Changes to an antibody Fv against the exodeoxyribonuclease VII small subunit

The target was the exodeoxyribonuclease VII small subunit from Allobaculum: MVQKTTAIPAPLDAQGQPMSFQKAMKRLEEIVNQLNDPNLDLETALVLYKEGLQISQFCSQQLDQFQMEMNQLSAQANRGDVHEA

The starting Fv, numbered sequentially along each chain, was: VH: EVQLVESGGALVQPGRSLRLSCAASGFPFSYYAMHWVRQAPGKGLEWVSGISGDGDDTGYADSVKGRFTISRDNAKNSLYLQVNSLRAEDTALYYCVKVRLQAGSPLQPLNSFAYWGQGTLVTVSS VL: DIVMTQFPLSLPVTPGEPASISCRSSQSLLYIDVVDLLDWYLQKPGQSPQLLIYLVSNRASGVPDRFSGSGSGTDFTLKISRVEAEDVGVYYCMQSLKPPTFGQGTRLEIK

The two are predicted to dock like this:
Amino acid sequence: MVQKTTAIPAPLDAQGQPMSFQKAMKRLEEIVNQLNDPNLDLETALVLYKEGLQISQFCSQQLDQFQMEMNQLSAQANRGDVHEA
Amino acid sequence: EVQLVESGGALVQPGRSLRLSCAASGFPFSYYAMHWVRQAPGKGLEWVSGISGDGDDTGYADSVKGRFTISRDNAKNSLYLQVNSLRAEDTALYYCVKVRLQAGSPLQPLNSFAYWGQGTLVTVSS
Amino acid sequence: DIVMTQFPLSLPVTPGEPASISCRSSQSLLYIDVVDLLDWYLQKPGQSPQLLIYLVSNRASGVPDRFSGSGSGTDFTLKISRVEAEDVGVYYCMQSLKPPTFGQGTRLEIK
């Protein structure tokens, strides 16, 4: 399936740089741990939740892109031009 | 209860080095980014450096890049600042700081400085 | 770097009267269209700084309700409704959107 370029942009880190997938996943884990704090104020919880949703959507998109690339490589290997000779 | 105790400050000549230490207790140390903030005598506050909970990411103010190195030993609940090539303008009280929220990166948002130690004094004088 | 500018730098007040401190940032502190990342710290004489207000208007634990914060974007205000002797010290604003930077400090004194 050919996918349009309406990709969800990478969230930015504190330095204004796009997060890698690994940093995004690590940040999501931190957010989840913080949201388990029973003493968390509502404003902080809302900020963490909104950031977590954005990061989760980005990570899900990245996993979908990896799956599509894996499917394409499998199809090419079955046609005989991509396999190791 | 969160406790942060700094040590290692001294009177030294320009060009010398020191290693500042901060002993932390009362919280899961490896979950939190840690920072150093300094205050020159009679002056305001200046952020110096920060380090992620796992120690893999660091940040430095431009005034100290290349001269200072932040590190941590999570097994000892200790934060360090190696301060090299000291200059007169580095004279300050150096505070160890714990952030309010779990943070893997020292430069990520929501980085309120919730707990401060008493500070350790570095004086750089000829 | 984001420059933080405080007004006034010195604030003599009569006990029981209100006080107001302004902080201005060189760029918007709004994060993800939710909240401005602006904190206030108090350094009492001879003590380390302590967190007073976080995320513009949230009082840290143990901070009396006579302290309030407001503002958005680039302009922020800390108010003390009735100044008490224990409020003496230097007040700093700080931004945490980028590498942290502090205002110059406002020294509050009883006159």

All structures and shifts in binding described here were computed, not measured.

Design 1 combined VH L101->H, VH L107->Y and VL N58->S. L101 had rested against target Q34 and T44, while L107 grazed target A14 and N58 grazed target D41 and E43. Once these changes were in the sequence, predicted affinity was essentially unchanged, and they were dropped. H101 hydrogen-bonded to target D37 and met L40, and Y107 lay against target A14 and Q15. The new contacts may only have compensated for those lost.

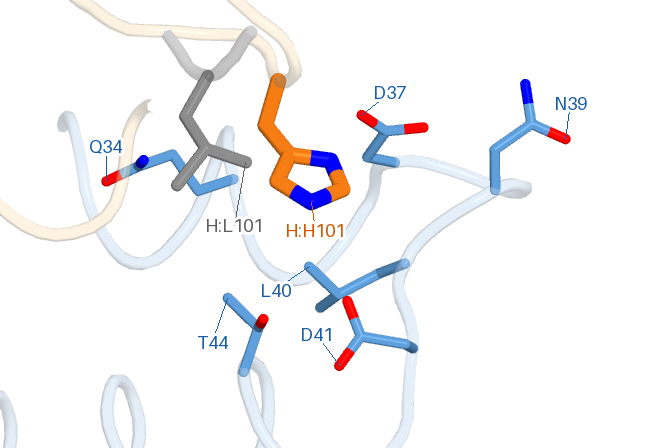
VH L101->H near target Q34, D37, L40 and T44, with the old side chain gray, the new one orange and target residues blue. Each close-up shows one of several predicted models, with close polar atoms joined by dashes; only those that persist from model to model count as bonds in the text.

Design 2 introduced VL Y54->H at a framework tyrosine that hydrogen-bonded to target D41. With the best design so far, still the starting Fv, as the baseline, predicted affinity held level, and the change was not kept. The shorter histidine only brushed target D41 and T44, suggesting that the bond was dispensable.

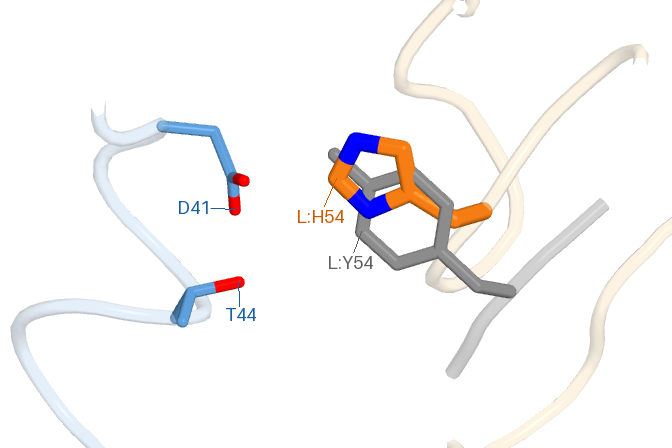
VL Y54->H with target D41 and T44.

Design 3 paired VH Y32->F with VL Y31->F. Y32 had no stable contact, whereas Y31 lay against target V47 and hydrogen-bonded to target E51. The variant's predicted engagement remained steady, and neither change was retained. F31 lacked the hydroxyl needed for the bond but still covered V47, so the ring probably mattered more.

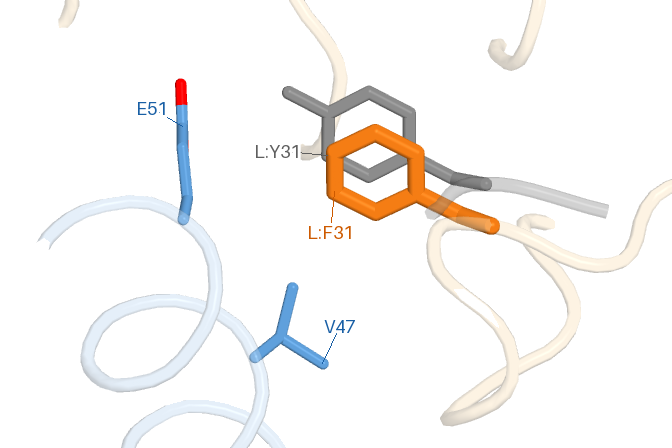
VL Y31->F with target V47 and E51.

Design 4 made VH G104->N in CDR-H3, where the glycine backbone hydrogen-bonded to target E30. The binder bearing it was predicted to perform like the best design so far and was set aside. N104 bonded to target R27 instead, apparently an even exchange.

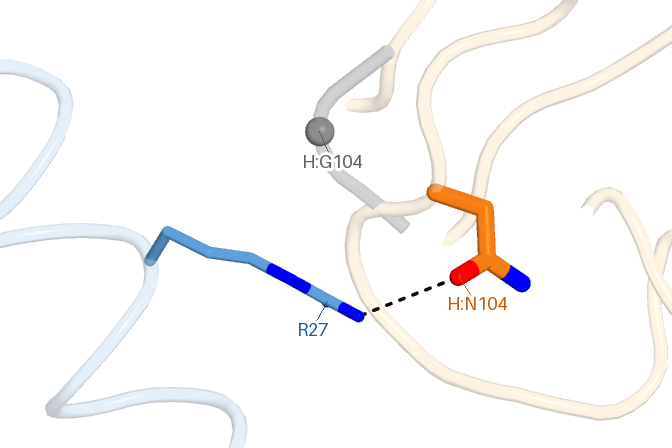
VH G104->N with target R27, the old binder overlaid on the new pose.

Design 5 joined VL L55->V and VL P99->D, at residues that had only skimmed target T44 and A14, respectively. With both in place, the binder matched the best design so far in predicted binding and was not pursued. V55 made no lasting contact and D99 stayed at the fringe of target A14 and Q15, probably too peripheral to matter.

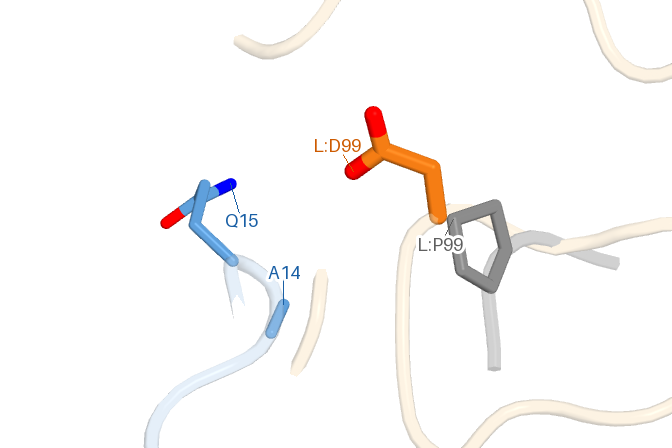
VL P99->D with target A14 and Q15.

Design 6 tested VL Y54->R, again replacing the hydrogen-bond partner of target D41. The change was predicted to leave the binder just as able to bind, and it was discarded. R54 formed a salt bridge with D41 and a hydrogen bond to target T44, while VH L101 lost touch with T44. VH R100 had already paired with D41, so another positive charge may have added little.

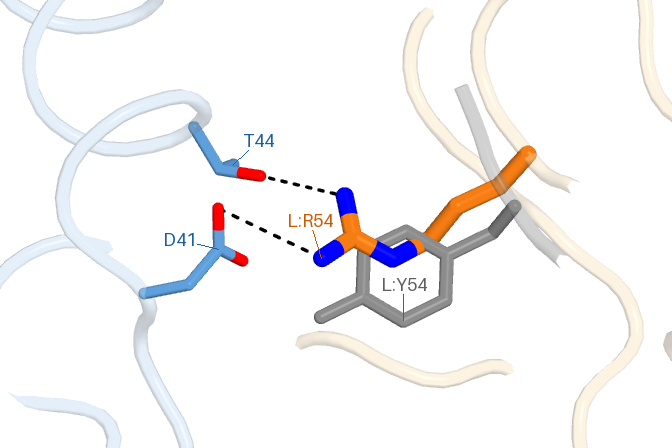
VL Y54->R with target D41 and T44.

Design 7 combined VH Q102->V and VH G104->S. Q102 had leaned on target Q34, and G104 had made the backbone bond to target E30. Once both were introduced, expected affinity was about the same, and neither was kept. V102 lay against E30 and bonded to Q34 through its backbone, while S104 bonded to E30. The loop thus seemed to hold the same helical patch by other means.

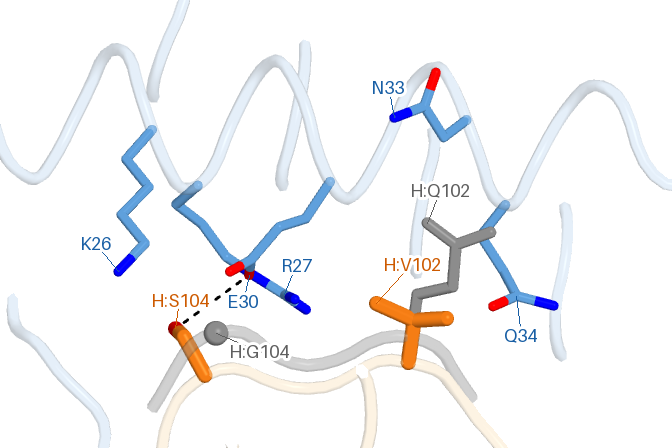
VH Q102->V and G104->S near target R27, E30 and Q34.

Design 8 carried VL I32->L and VL D33->R in CDR-L1. I32 had lain against target K50 and E51, with a backbone bond to K50, and D33 had grazed K50. Relative to the best design so far, the pair kept predicted affinity at baseline and was dropped. L32 reproduced the isoleucine's contacts, and R33 stayed marginal, which may explain why reversing a charge near a lysine had no evident cost.

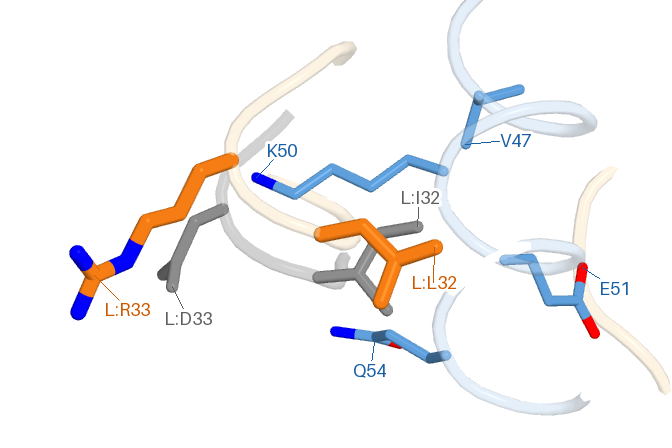
VL I32->L and D33->R near target V47, K50, E51 and Q54.

Design 9 comprised VH Y32->H, G104->P and L110->M. Y32 had no stable partner, G104 bonded to target E30, and L110 covered target V47 and L48. Modelled engagement stayed steady, and the changes were not adopted. M110 preserved the hydrophobic contacts. Proline, which has no backbone NH, lost the bond to E30, but VH A103 settled against that residue, perhaps in compensation.

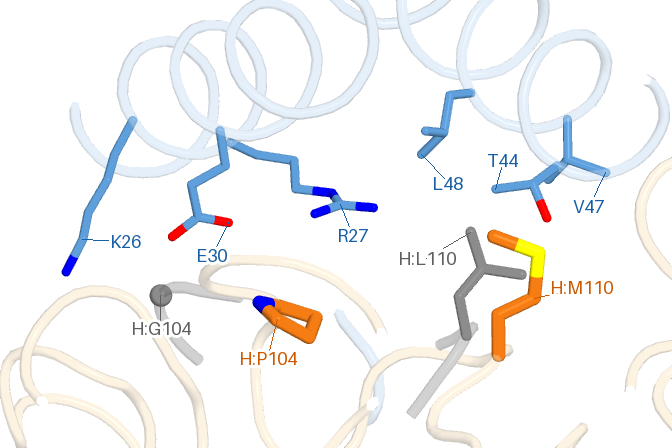
VH L110->M and G104->P near target R27, E30, V47 and L48.

Design 10 combined VH R100->K, VH L101->F and VL Y31->F. R100 had formed a salt bridge with target D41 and a hydrogen bond to T44, L101 had met target Q34 and T44, and Y31 had engaged target V47 and E51. The binder bearing these changes was predicted to fall far below the best design so far and was rejected. It could not be placed reliably on the target, so no contacts explained the loss. Because F31 had been tolerated in design 3, suspicion fell on the VH pair. Lysine may have failed to replace arginine's broad hydrogen-bonding group, or phenylalanine may have been too bulky.

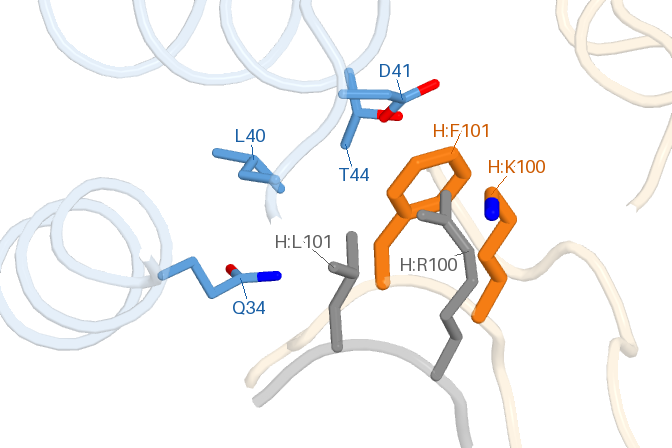
VH L101->F and R100->K near target Q34, L40, D41 and T44.

Design 11 made VH L107->F, VH L110->M and VL K98->S. L107 had grazed target A14, L110 had covered target V47 and L48, and K98 had skimmed target A14 and G16. With these in place, the binder matched the best design so far in predicted affinity and was not kept. F107 sat more closely against A14 and M110 again stood in for leucine, adjustments apparently too modest to register.

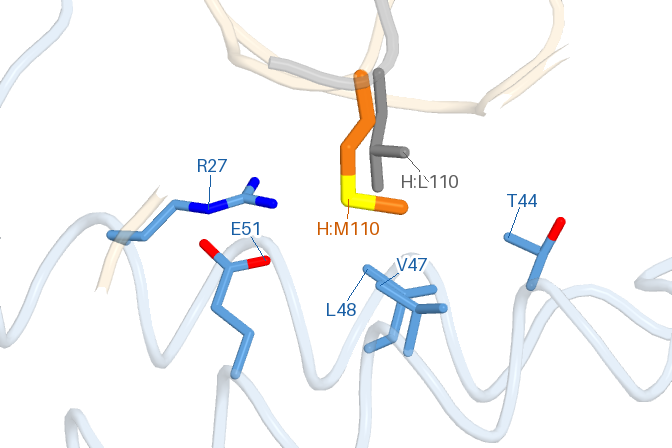
VH L110->M near target T44, V47 and L48.

Design 12 introduced VH P106->Q at a CDR-H3 residue with no stable target contact. The change was predicted to leave the binder better able to bind, and this became the best design so far. Q106 reached D13 and M19 in the target's N-terminal loop, and the backbones of VH Q102 and S105 gained hydrogen bonds to target R27 and K23, respectively. Removing the proline ring may have let CDR-H3 settle against the helix while the longer, polar side chain extended the interface.

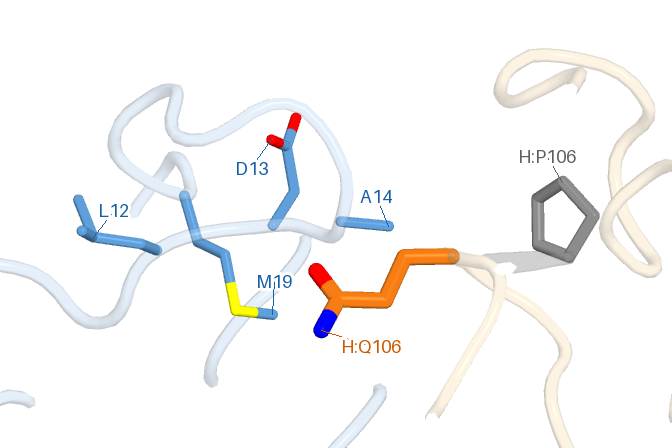
VH P106->Q with target L12, D13, A14 and M19, the old binder overlaid on the new pose.

Design 13 added VH Q108->Y and VL Y54->H to design 12. Q108 had rested on target R27, and Y54 had lain against and bonded to target D41. Once both were in the sequence, predicted affinity was higher, and both were carried forward. Y108 lay against target A14 and H54 kept a bond to D41, although VH S105 lost its bond to K23 and VH Q106 left D13. Since H54 alone had been neutral in design 2, an aromatic ring on the small, nonpolar alanine was the likelier contributor, but Y108 was never tested alone.

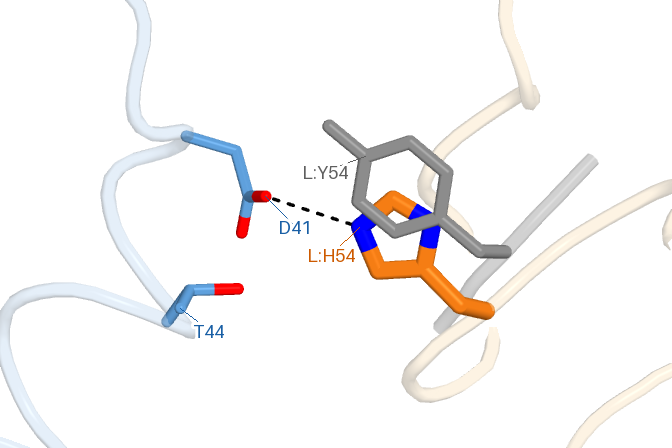
VL Y54->H with target D41 and T44.

Design 14 added VH S105->Y, VL I32->L and VL N58->S to design 13. S105 had only brushed target K23, R27 and E30. I32 had contacted target V47, K50 and E51, and N58 had rested against target D41. Relative to the best design so far, the changes raised predicted affinity, and all were retained. Y105 spread across target K23, K26, R27 and E30, whose long side chains can offer a ring nonpolar surface. S58 hydrogen-bonded to target D41 and E43, while L32 kept contact with K50 and E51 but lost V47 and the backbone bond to K50. Both VL changes had appeared in neutral designs, which pointed toward Y105 without isolating it.

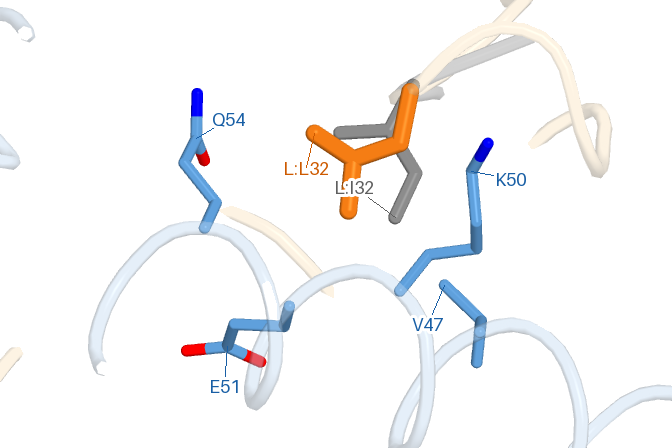
VL I32->L near target V47, K50, E51 and Q54.

Design 15 applied VH Q102->P, VH L110->G and VL L97->I to design 14. Q102 had lain against target E30 and Q34, with backbone bonds to R27 and Q34. L110 had touched target V47, and L97 had no stable contact. Predicted engagement remained steady, and the changes were dropped. P102 kept all but the Q34 bond, and G110 lost contact with the target. Gains elsewhere, including a bond from VH T58 to target Q15, may have offset these losses.

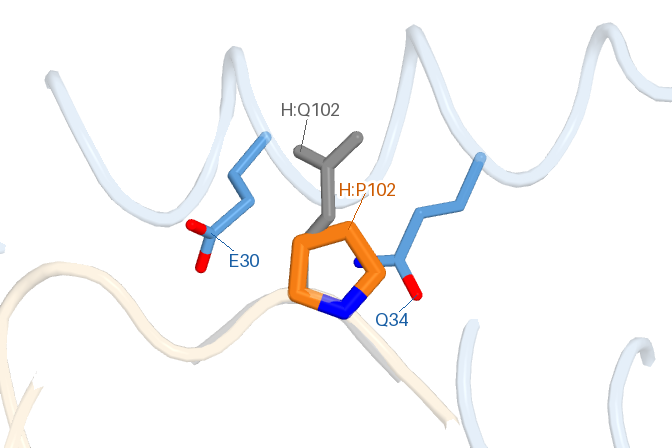
VH Q102->P with target E30 and Q34.

Design 14 was the best overall, predicted to bind far better than the starting Fv, with moderate confidence in its modelled interface. It carried VH S105->Y, P106->Q and Q108->Y and VL I32->L, Y54->H and N58->S.

Its sequence was: VH: EVQLVESGGALVQPGRSLRLSCAASGFPFSYYAMHWVRQAPGKGLEWVSGISGDGDDTGYADSVKGRFTISRDNAKNSLYLQVNSLRAEDTALYYCVKVRLQAGYQLYPLNSFAYWGQGTLVTVSS VL: DIVMTQFPLSLPVTPGEPASISCRSSQSLLYLDVVDLLDWYLQKPGQSPQLLIHLVSSRASGVPDRFSGSGSGTDFTLKISRVEAEDVGVYYCMQSLKPPTFGQGTRLEIK

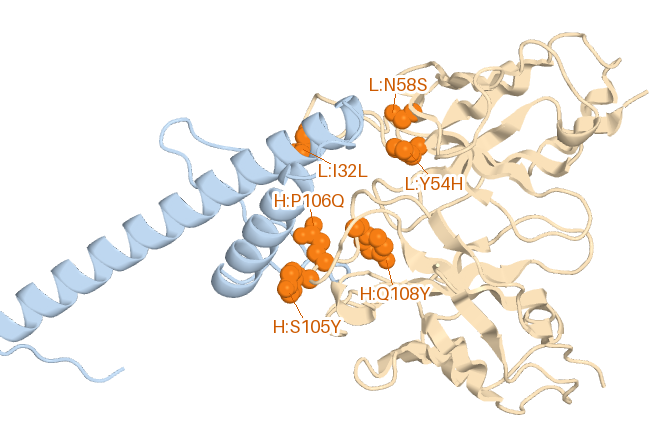
The final complex, with the target pale blue, the binder pale orange and side chains that differ from the start as orange spheres.

Overall, the predictions favored a CDR-H3 that engaged both the target's helix and its N-terminal loop. Glutamine in place of proline at VH 106 was the only benefit shown in isolation. Aromatic residues at VH 105, across target K23 to E30, and at VH 108, on target A14, accompanied the other gains. Around target D41, E43 and T44, the favored design had VH R100, VH L101 and the hydrogen-bonding VL H54 and S58. Target V47 was covered by nonpolar side chains at VL 31, VL 35 and VH 110, though the last appeared replaceable, and target K23 paired with the acidic VH D54 and D56.

The predictions gave no reward for exchanging polar contacts at VH 104, adding arginine at VL 54 or altering residues that remained at the fringe. They argued most strongly against lysine at VH 100 together with phenylalanine at VH 101, the likeliest source of the one large predicted loss.